# Reading an antibody interface on a small helical DNA-binding protein

The target is a DNA-binding protein, and the binder is an antibody Fv made of a heavy-chain domain (VH) and a light-chain domain (VL).

Target: MAGPKPFNDTLVQLRYGELHDELTDAINEVVTKVASTQKAGKITLTLAFKSGKGGQIEIADELKVVLPKEEKGSTIMFATPEGNLTRQDPRQQTFEGIRSVDQELQARKDAEAPAALQVRAAAGGA

Starting binder: VH: EVHLQQSGPELVKPGASVKMSCKTSGYSFTSLPLHWMKQSHGKSLEWIGGIFPLSGSTTYNQKFKVRATLTVGRSSSTAYMDLRSLTSEDSAVYYCVRGTGTVLTALSVWGAGTTVTVSS VL: DIVLTQSPGSLTVSLGQRATISCRASESVTLYGGSRLHWYQQKPGQSPKLLIYRASNLAFGIPARFNGSGSGTDFALTINPVEADDVATYFCQQYLNSRMTFGGGTKLEIK

In silico complex, binder last:
Amino acid sequence: MAGPKPFNDTLVQLRYGELHDELTDAINEVVTKVASTQKAGKITLTLAFKSGKGGQIEIADELKVVLPKEEKGSTIMFATPEGNLTRQDPRQQTFEGIRSVDQELQARKDAEAPAALQVRAAAGGA
Amino acid sequence: EVHLQQSGPELVKPGASVKMSCKTSGYSFTSLPLHWMKQSHGKSLEWIGGIFPLSGSTTYNQKFKVRATLTVGRSSSTAYMDLRSLTSEDSAVYYCVRGTGTVLTALSVWGAGTTVTVSS
Amino acid sequence: DIVLTQSPGSLTVSLGQRATISCRASESVTLYGGSRLHWYQQKPGQSPKLLIYRASNLAFGIPARFNGSGSGTDFALTINPVEADDVATYFCQQYLNSRMTFGGGTKLEIK
Repeated sequence: MAGPKPFNDTLVQLRYGELHDELTDAINEVVTKVASTQKAGKITLTLAFKSGKGGQIEIADELKVVLPKEEKGSTIMFATPEGNLTRQDPRQQTFEGIRSVDQELQARKDAEAPAALQVRAAAGGA
Repeated sequence: EVHLQQSGPELVKPGASVKMSCKTSGYSFTSLPLHWMKQSHGKSLEWIGGIFPLSGSTTYNQKFKVRATLTVGRSSSTAYMDLRSLTSEDSAVYYCVRGTGTVLTALSVWGAGTTVTVSS
Repeated sequence: DIVLTQSPGSLTVSLGQRATISCRASESVTLYGGSRLHWYQQKPGQSPKLLIYRASNLAFGIPARFNGSGSGTDFALTINPVEADDVATYFCQQYLNSRMTFGGGTKLEIK
């Protein structure tokens, strides 16, 4: 009986070369992102084996790529007692006061804004 | 030098079968997948299927799965395609093709093609 | 199946001019940052010949006047300058999810 075949012989067979080419691209992408961000990335290859109906072995492959992410800024907001978010610290009063429920005559009419949905026109919320 | 030598032209009647060959040389036959393509006159290419000679494993375009069979003779380094129940729409040039060594899904080595003519 | 739509279907240019051939995929053929879109040249009476692999890489022995570009769903093959030897039909090809497909072809002619 011949000994075990090299793993690479199996690798190039999976999906008729598709996995090989996917791994080539995945390594390139991870290395590029690691170099540009200086943060870690990861590649995980999973091979699942099971017996088929005719006694053959079925092999499923799964390739996961975790790329490093660029830093994003943050938004600072304050919580109200109702559980809403506001940009103003609710412990600071404003001169305008807070009136958002409805503009009496105009409050019944929808804003004409097409894509930006706006609850009733009014200044901030209490 | 990598070379794919395809069998000569075939003239057959409707309903017949044809088996064409693709003899390979200049590389390890078992190490890379082979694909078969159909090209009707003046048209683009259709993928019929692929075979990995090491395992004999095959994959087919569903359109051809019922009528096409891909096999290999490892000792002769030859791939075969058997196409059954031929109609006039099967008149075409059929190519055997191999990928590159570095990008296995890009098709770098083409046989000269086998012309199949189905005439009534 | 991923449908590859080439445009134009035929193209006539003068010697020395630029030719541009488009290939649009019905869904992305870019996975893990790599585009699995390849270009072939087929001269009359000959087998197809690989020109460009992975969207932009020249195949062995292909002159630098051939250039591939694009990603995702939109790709182009540019020939600059066009020479008489470039009279052929050009195809794009992809192979994802065990399904290989080709574009319909673009015939290049010299006026």

## The site and the starting contacts

Every complex here is a computer model, and each binding outcome is a prediction made from such models, not a measurement. Residues are numbered sequentially along each chain, not by an antibody scheme. Binder residues carry the label VH or VL; the others belong to the target.

The site is mostly two helical stretches joined by a loop at R15, Y16 and G17, with strand residues L63 and V65 at one edge. It mixes nonpolar surface (V12, A26, L63, V65), an exposed aromatic (Y16) and many acids (E18, D21, E22, D25, E29).

In the starting model, VH covers the first helix and the loop. VH P33, F52 and T59 pack on Y16, while VH L104 reaches V12, G17 and H20. VL covers the acidic second helix: VL Y32 packs on E22, D25, A26, L63 and V65, and VL R36 and R54 form salt bridges with D25.

## Loop tips and the acidic helix

The first candidate carries three mutations: G to V at position 50 and L to P at position 54 in VH, and G to D at position 33 in VL. Their combined effect on binding is predicted to be negative relative to the starting design, which stays the current lead. Before the change, VH G50 grazes Y16, VH L54 packs on Q13, and the backbone of VL G33 hydrogen-bonds to E29. The model places none of the three new residues reliably. One likely contributor is charge, since VL D33 brings a negative side chain near the acidic E29.

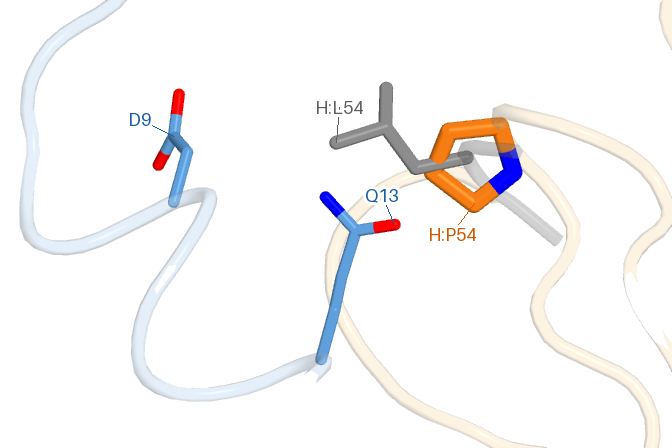
Close-up of VH L54P laid onto the earlier design's pose, with the old side chain gray, the new one orange, and target residues D9 and Q13 blue. Dashes in these pictures mark polar contacts in a single prediction; a bond that most other predictions lack is treated as absent in the text.

The next candidate combines T to S at position 105 in VH with R to E at position 36 in VL. Binding is predicted to worsen, and the lead is unchanged. VL R36 packs on E22 and pairs with D25, while VH T105 packs on E18 and hydrogen-bonds to D21 through both backbone and side chain. Neither replacement has a dependable position in the model. The charge reversal is the probable main problem: VL E36 would face two acids where an arginine had been attracted to them.

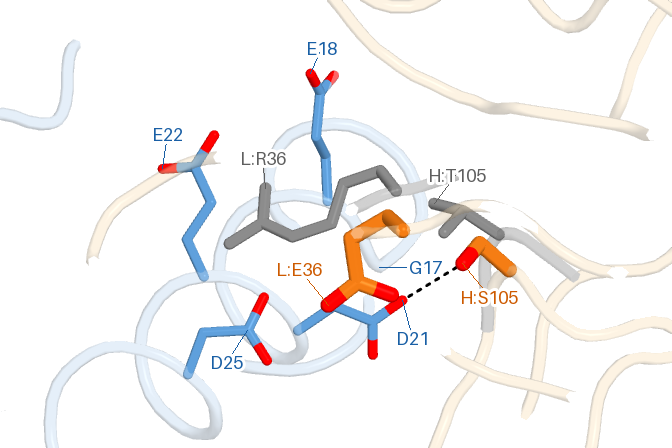
Close-up of VL R36E and VH T105S, with target residues G17, E18, D21, E22 and D25.

Now take L to Q at position 104 in VH, with G to N at position 33 and Y to K at position 95 in VL. Together they are predicted to weaken binding to the target, so the lead stays put. VH L104 packs on V12, G17 and H20 and makes a backbone hydrogen bond to D21; VL Y95 packs on E18. The new contacts cannot be read with confidence. Polar glutamine is presumably a poorer partner than leucine for nonpolar V12.

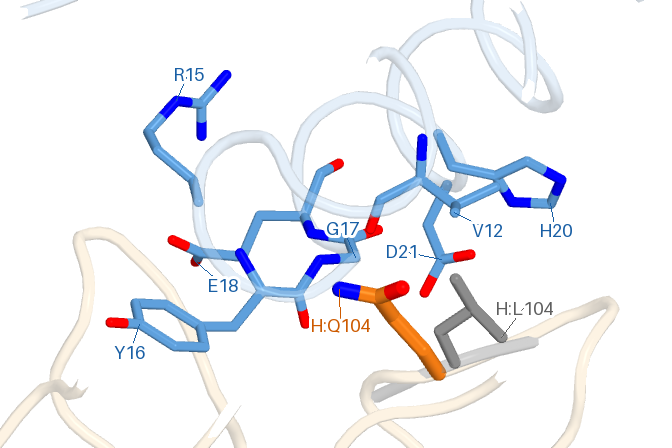
Close-up of VH L104Q laid onto the earlier design's pose, with target residues V12, R15, Y16, G17, E18, H20 and D21.

## Around Y16 and D21

This candidate has S to D at position 57 and V to M at position 103 in VH, and Y to F at position 95 in VL. In this variant, the binder's hold on the target is predicted to be stronger, and all three mutations carry forward into the current lead. VH D57 keeps the backbone hydrogen bond to Y16 but loses the one from its side chain. VH M103 now packs on D21, which valine only grazed, and VL F95 packs on Y16 as well as E18. VH L54 loses its packing on Q13. The added packing by the longer methionine and the less polar phenylalanine may explain the gain, though the three changes are not separated.

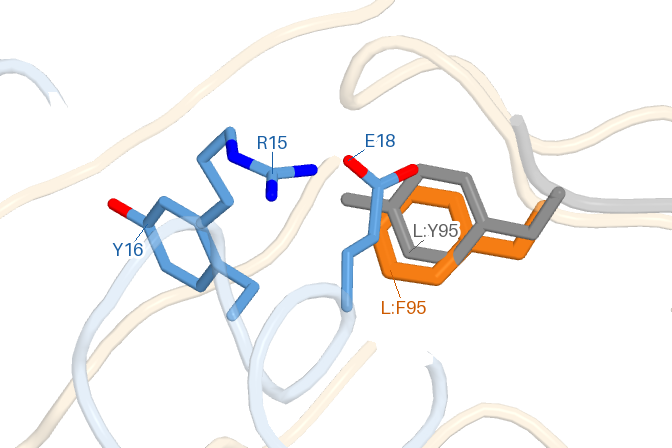
Close-up of VL Y95F, with target residues R15, Y16 and E18.

On that lead, the next candidate places Y at VH position 50 (from G), Y at VH position 54 (from L) and K at VL position 34 (from G). For this variant, the strength of binding is predicted to shrink by a large margin, and the lead is kept. VH G50 grazes Y16, VH L54 now packs on K5, and VL G34 lightly touches D25. The new side chains have no trustworthy placement. Lysine's charge should suit D25, so bulk is the likelier culprit: two glycines become large residues.

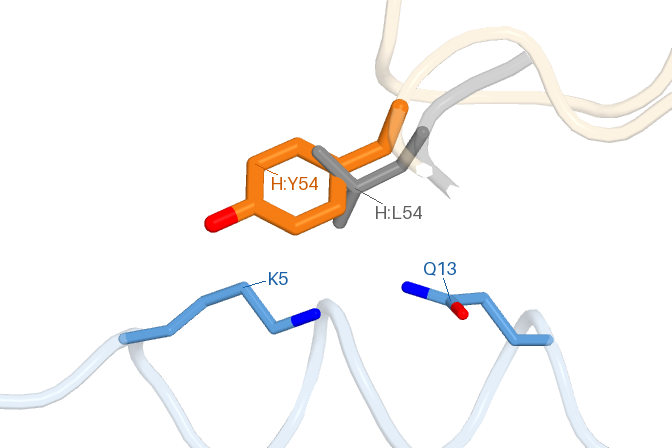
Close-up of VH L54Y laid onto the earlier design's pose, with target residues K5 and Q13.

Another triple change follows: P to V at position 33 and L to M at position 104 in VH, and G to N at position 33 in VL. It is predicted to weaken binding to the target, and the lead does not move. Yet VH V33 still packs on Y16, and VH M104 keeps every contact of the leucine, including the backbone bond to D21. The visible difference is at VL N33, which packs on E29 but loses the backbone hydrogen bond. That loss may contribute, but the contacts do not settle the matter.

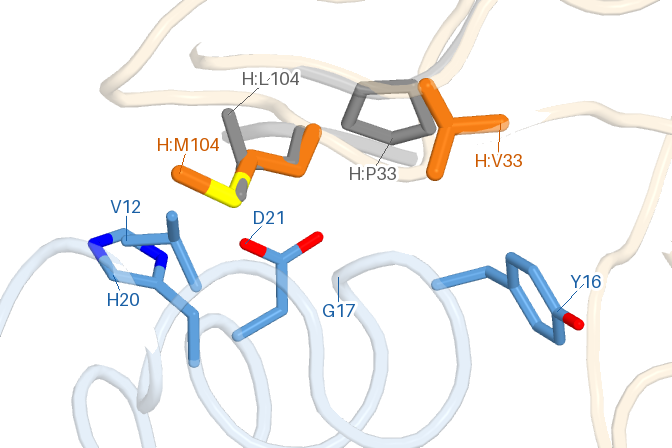
Close-up of VH L104M and VH P33V, with target residues V12, Y16, G17, H20 and D21.

## The VL tyrosine and the floor of CDR-H2

Here S becomes N at position 31 and F becomes L at position 52 in VH, while Y becomes Q at position 32 in VL. Binding is predicted to hold about level, and the mutations are not carried forward. VH N31 grazes D9 and Q13 instead of V12. VH L52 gives up V12 but gains Y16, keeping Q13. VL Q32 retains only V65 from the tyrosine's broad contact, loses the hydrogen bond to the backbone of L63, and gains one to E29. Elsewhere, VH T105 packs on D21 and VL S98 on Y16. These gains perhaps offset the lost aromatic packing.

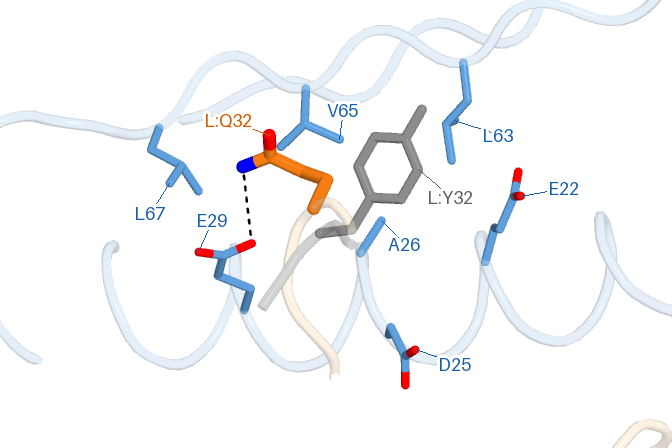
Close-up of VL Y32Q, with target residues E22, D25, A26, E29, L63, V65 and L67.

The next mutations are I to M at position 51 and S to G at position 55 in VH, and Y to K at position 32 in VL. Their effect on binding is predicted to be negative, leaving the lead as it was. VH I51 and S55 only graze Y16 and Q13, respectively, whereas VL Y32 has the broad contact already described. None of the replacements is confidently placed. Lysine could suit the nearby acids, but its charge is probably a poor match for A26, L63 and V65.

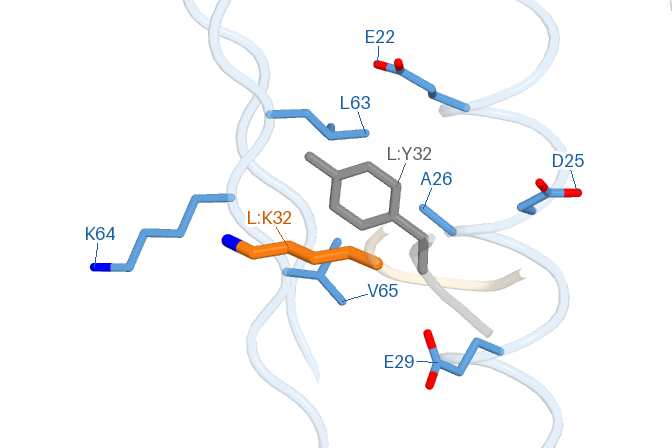
Close-up of VL Y32K, with target residues E22, D25, A26, E29, L63, K64 and V65.

A candidate changed only in VL has L to S at position 31, Y to I at position 32 and F to Y at position 95, the last restoring the starting residue. Binding is predicted to worsen greatly, so the lead remains. VL L31 grazes E22 and D25, and VL F95 packs on Y16 and E18. The modelled positions of the substitutes are too uncertain to interpret. Isoleucine is nonpolar and has no ring, so it cannot replace either the tyrosine's side-chain hydrogen bond to L63 or its aromatic packing.

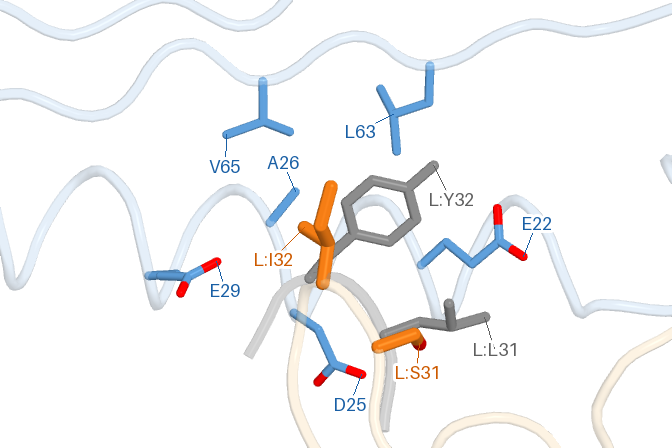
Close-up of VL Y32I and VL L31S laid onto the earlier design's pose, with target residues E22, D25, A26, E29, L63 and V65.

Back in CDR-H2, I becomes T at position 51 and F becomes Q at position 52, alongside G to N at position 33 in VL. In this variant, the binder's hold on the target is predicted to be far weaker, and the lead stands. VH F52 packs on V12 and Q13; no reliable contacts replace these. A polar glutamine next to V12 is a plausible part of the loss.

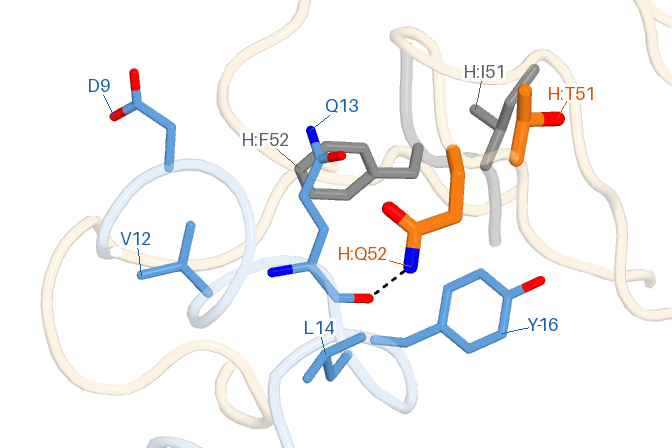
Close-up of VH F52Q and VH I51T, with target residues D9, V12, Q13, L14 and Y16.

## The first helix, from D9 to Y16

Two VH mutations come next: S to N at position 31 and F to I at position 52. The strength of binding is predicted to grow, and both enter the current lead. VH N31 grazes D9 and V12, while VH I52 trades V12 for Y16 and keeps Q13. Nearby, VH L54 packs on Q13, VH M103 on T24 and VH T105 on D21. Isoleucine keeps the position nonpolar, which fits the added packing, but the pair is not separated.

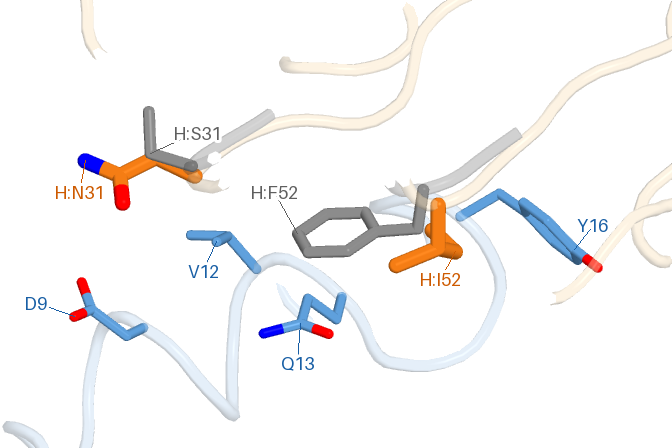
Close-up of VH F52I and VH S31N, with target residues D9, V12, Q13 and Y16.

The following candidate has P to A at position 33 and L to A at position 54 in VH, with L to M at position 96 in VL. It is predicted to strengthen binding to the target, and all three mutations join the lead. VH A33 still packs on Y16, VH A54 only grazes Q13, and VL M96 grazes E18 as leucine did. VH N31 gains a hydrogen bond to Q13, but VH T105 loses packing on E18, and VL R54 and S98 lose hydrogen bonds to N28 and E18. With losses outnumbering gains, the contacts do not explain the improvement.

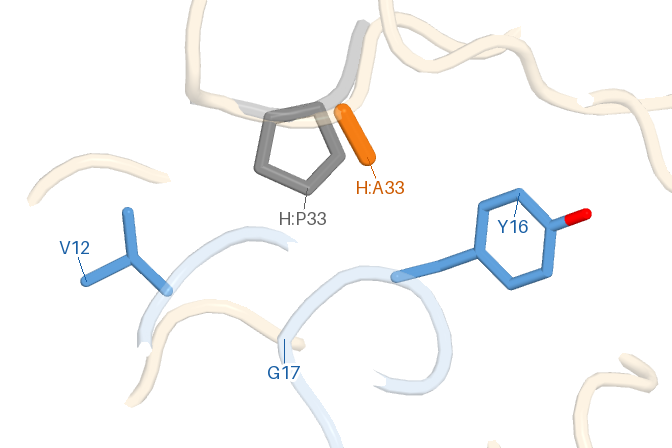
Close-up of VH P33A, with target residues V12, Y16 and G17.

## Both sides of the site revisited

Three VL mutations are tested together: Y to F at position 32, G to S at position 33 and F to L at position 95. Binding is predicted to worsen sharply, and the lead is retained. No replacement settles into a dependable pose. Phenylalanine keeps the ring at position 32 but lacks the hydroxyl, so the side-chain hydrogen bond to the backbone of L63 cannot form; that may be part of the cost.

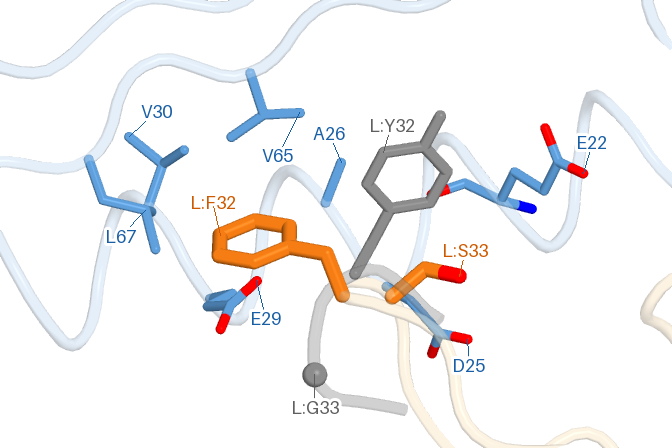
Close-up of VL Y32F and VL G33S laid onto the earlier design's pose, with target residues E22, D25, A26, E29, V30, V65 and L67.

In VH, G to D at position 50, A to L at position 54 and L to I at position 104 make up another candidate. Their effect on binding is predicted to be strongly negative, and the lead is unchanged. VH D50 packs on Y16, VH L54 grazes K5 and Q13, and VH I104 keeps all of leucine's contacts. Hydrogen bonds from VH N31 to Q13 and VH D57 to Y16 disappear, as does VL S98's packing on Y16. VH T59 gains a hydrogen bond to Y16, so the contacts alone do not explain so large a drop.

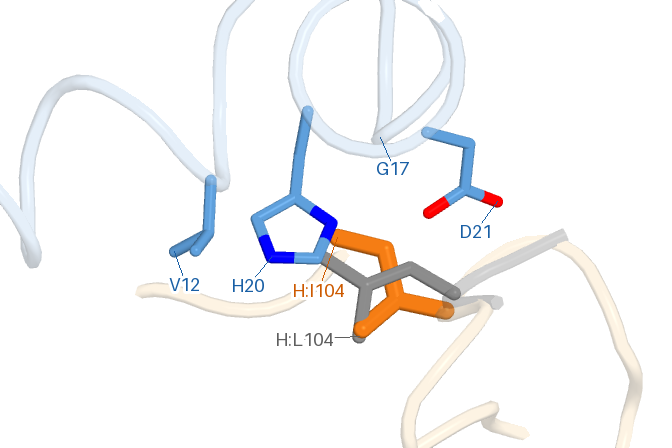
Close-up of VH L104I, with target residues V12, G17, H20 and D21.

## The final design

The best design overall is the lead that includes VH P33A, VH L54A and VL L96M. It also carries VH S31N, F52I, S57D and V103M, and VL Y95F. It is predicted to bind far better than the start, with moderate confidence in its modelled interface.

Final binder: VH: EVHLQQSGPELVKPGASVKMSCKTSGYSFTNLALHWMKQSHGKSLEWIGGIIPASGDTTYNQKFKVRATLTVGRSSSTAYMDLRSLTSEDSAVYYCVRGTGTMLTALSVWGAGTTVTVSS VL: DIVLTQSPGSLTVSLGQRATISCRASESVTLYGGSRLHWYQQKPGQSPKLLIYRASNLAFGIPARFNGSGSGTDFALTINPVEADDVATYFCQQFMNSRMTFGGGTKLEIK

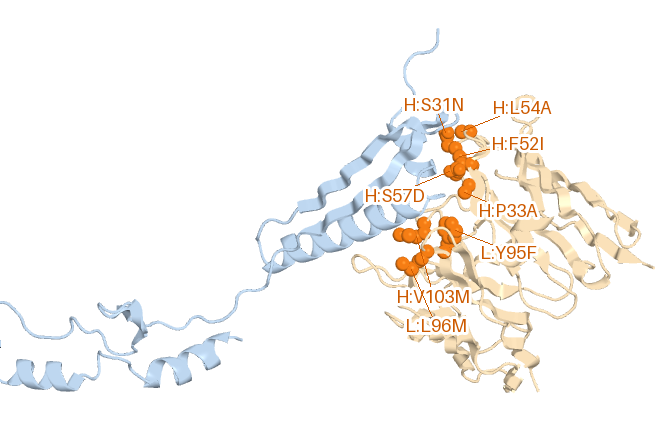
The whole final complex, with the target pale blue, the binder pale orange, and side chains that differ from the start shown as orange spheres.

## What this target wants from a binder

On the VL side, the predictions favor tyrosine at position 32, where ring and hydroxyl serve the nonpolar patch and the L63 backbone. Lysine, isoleucine and phenylalanine all appear in weaker candidates, although glutamine appears in one that holds level. They also favor glycine at VL 33, whose backbone bonds to E29: aspartate, asparagine and serine appear only in losing groups. Arginine at VL 36 suits the acids E22 and D25, and a negative charge there is best avoided. At VL 95, phenylalanine is favored over tyrosine, lysine and leucine for meeting Y16.

On the VH side, position 52 favors a nonpolar side chain, with isoleucine in a winning pair and glutamine in a much weaker group. Leucine at VH 104 fits V12, G17 and H20; even methionine and isoleucine, which keep its contacts, occur only in losing groups. Glycine at VH 50 looks worth keeping, since valine, tyrosine and aspartate all accompany losses. Small alanines at VH 33 and 54, asparagine at 31, aspartate at 57 and methionine at 103 all belong to the favored design. Because nearly all these mutations were tested in company, each residue's own share remains uncertain.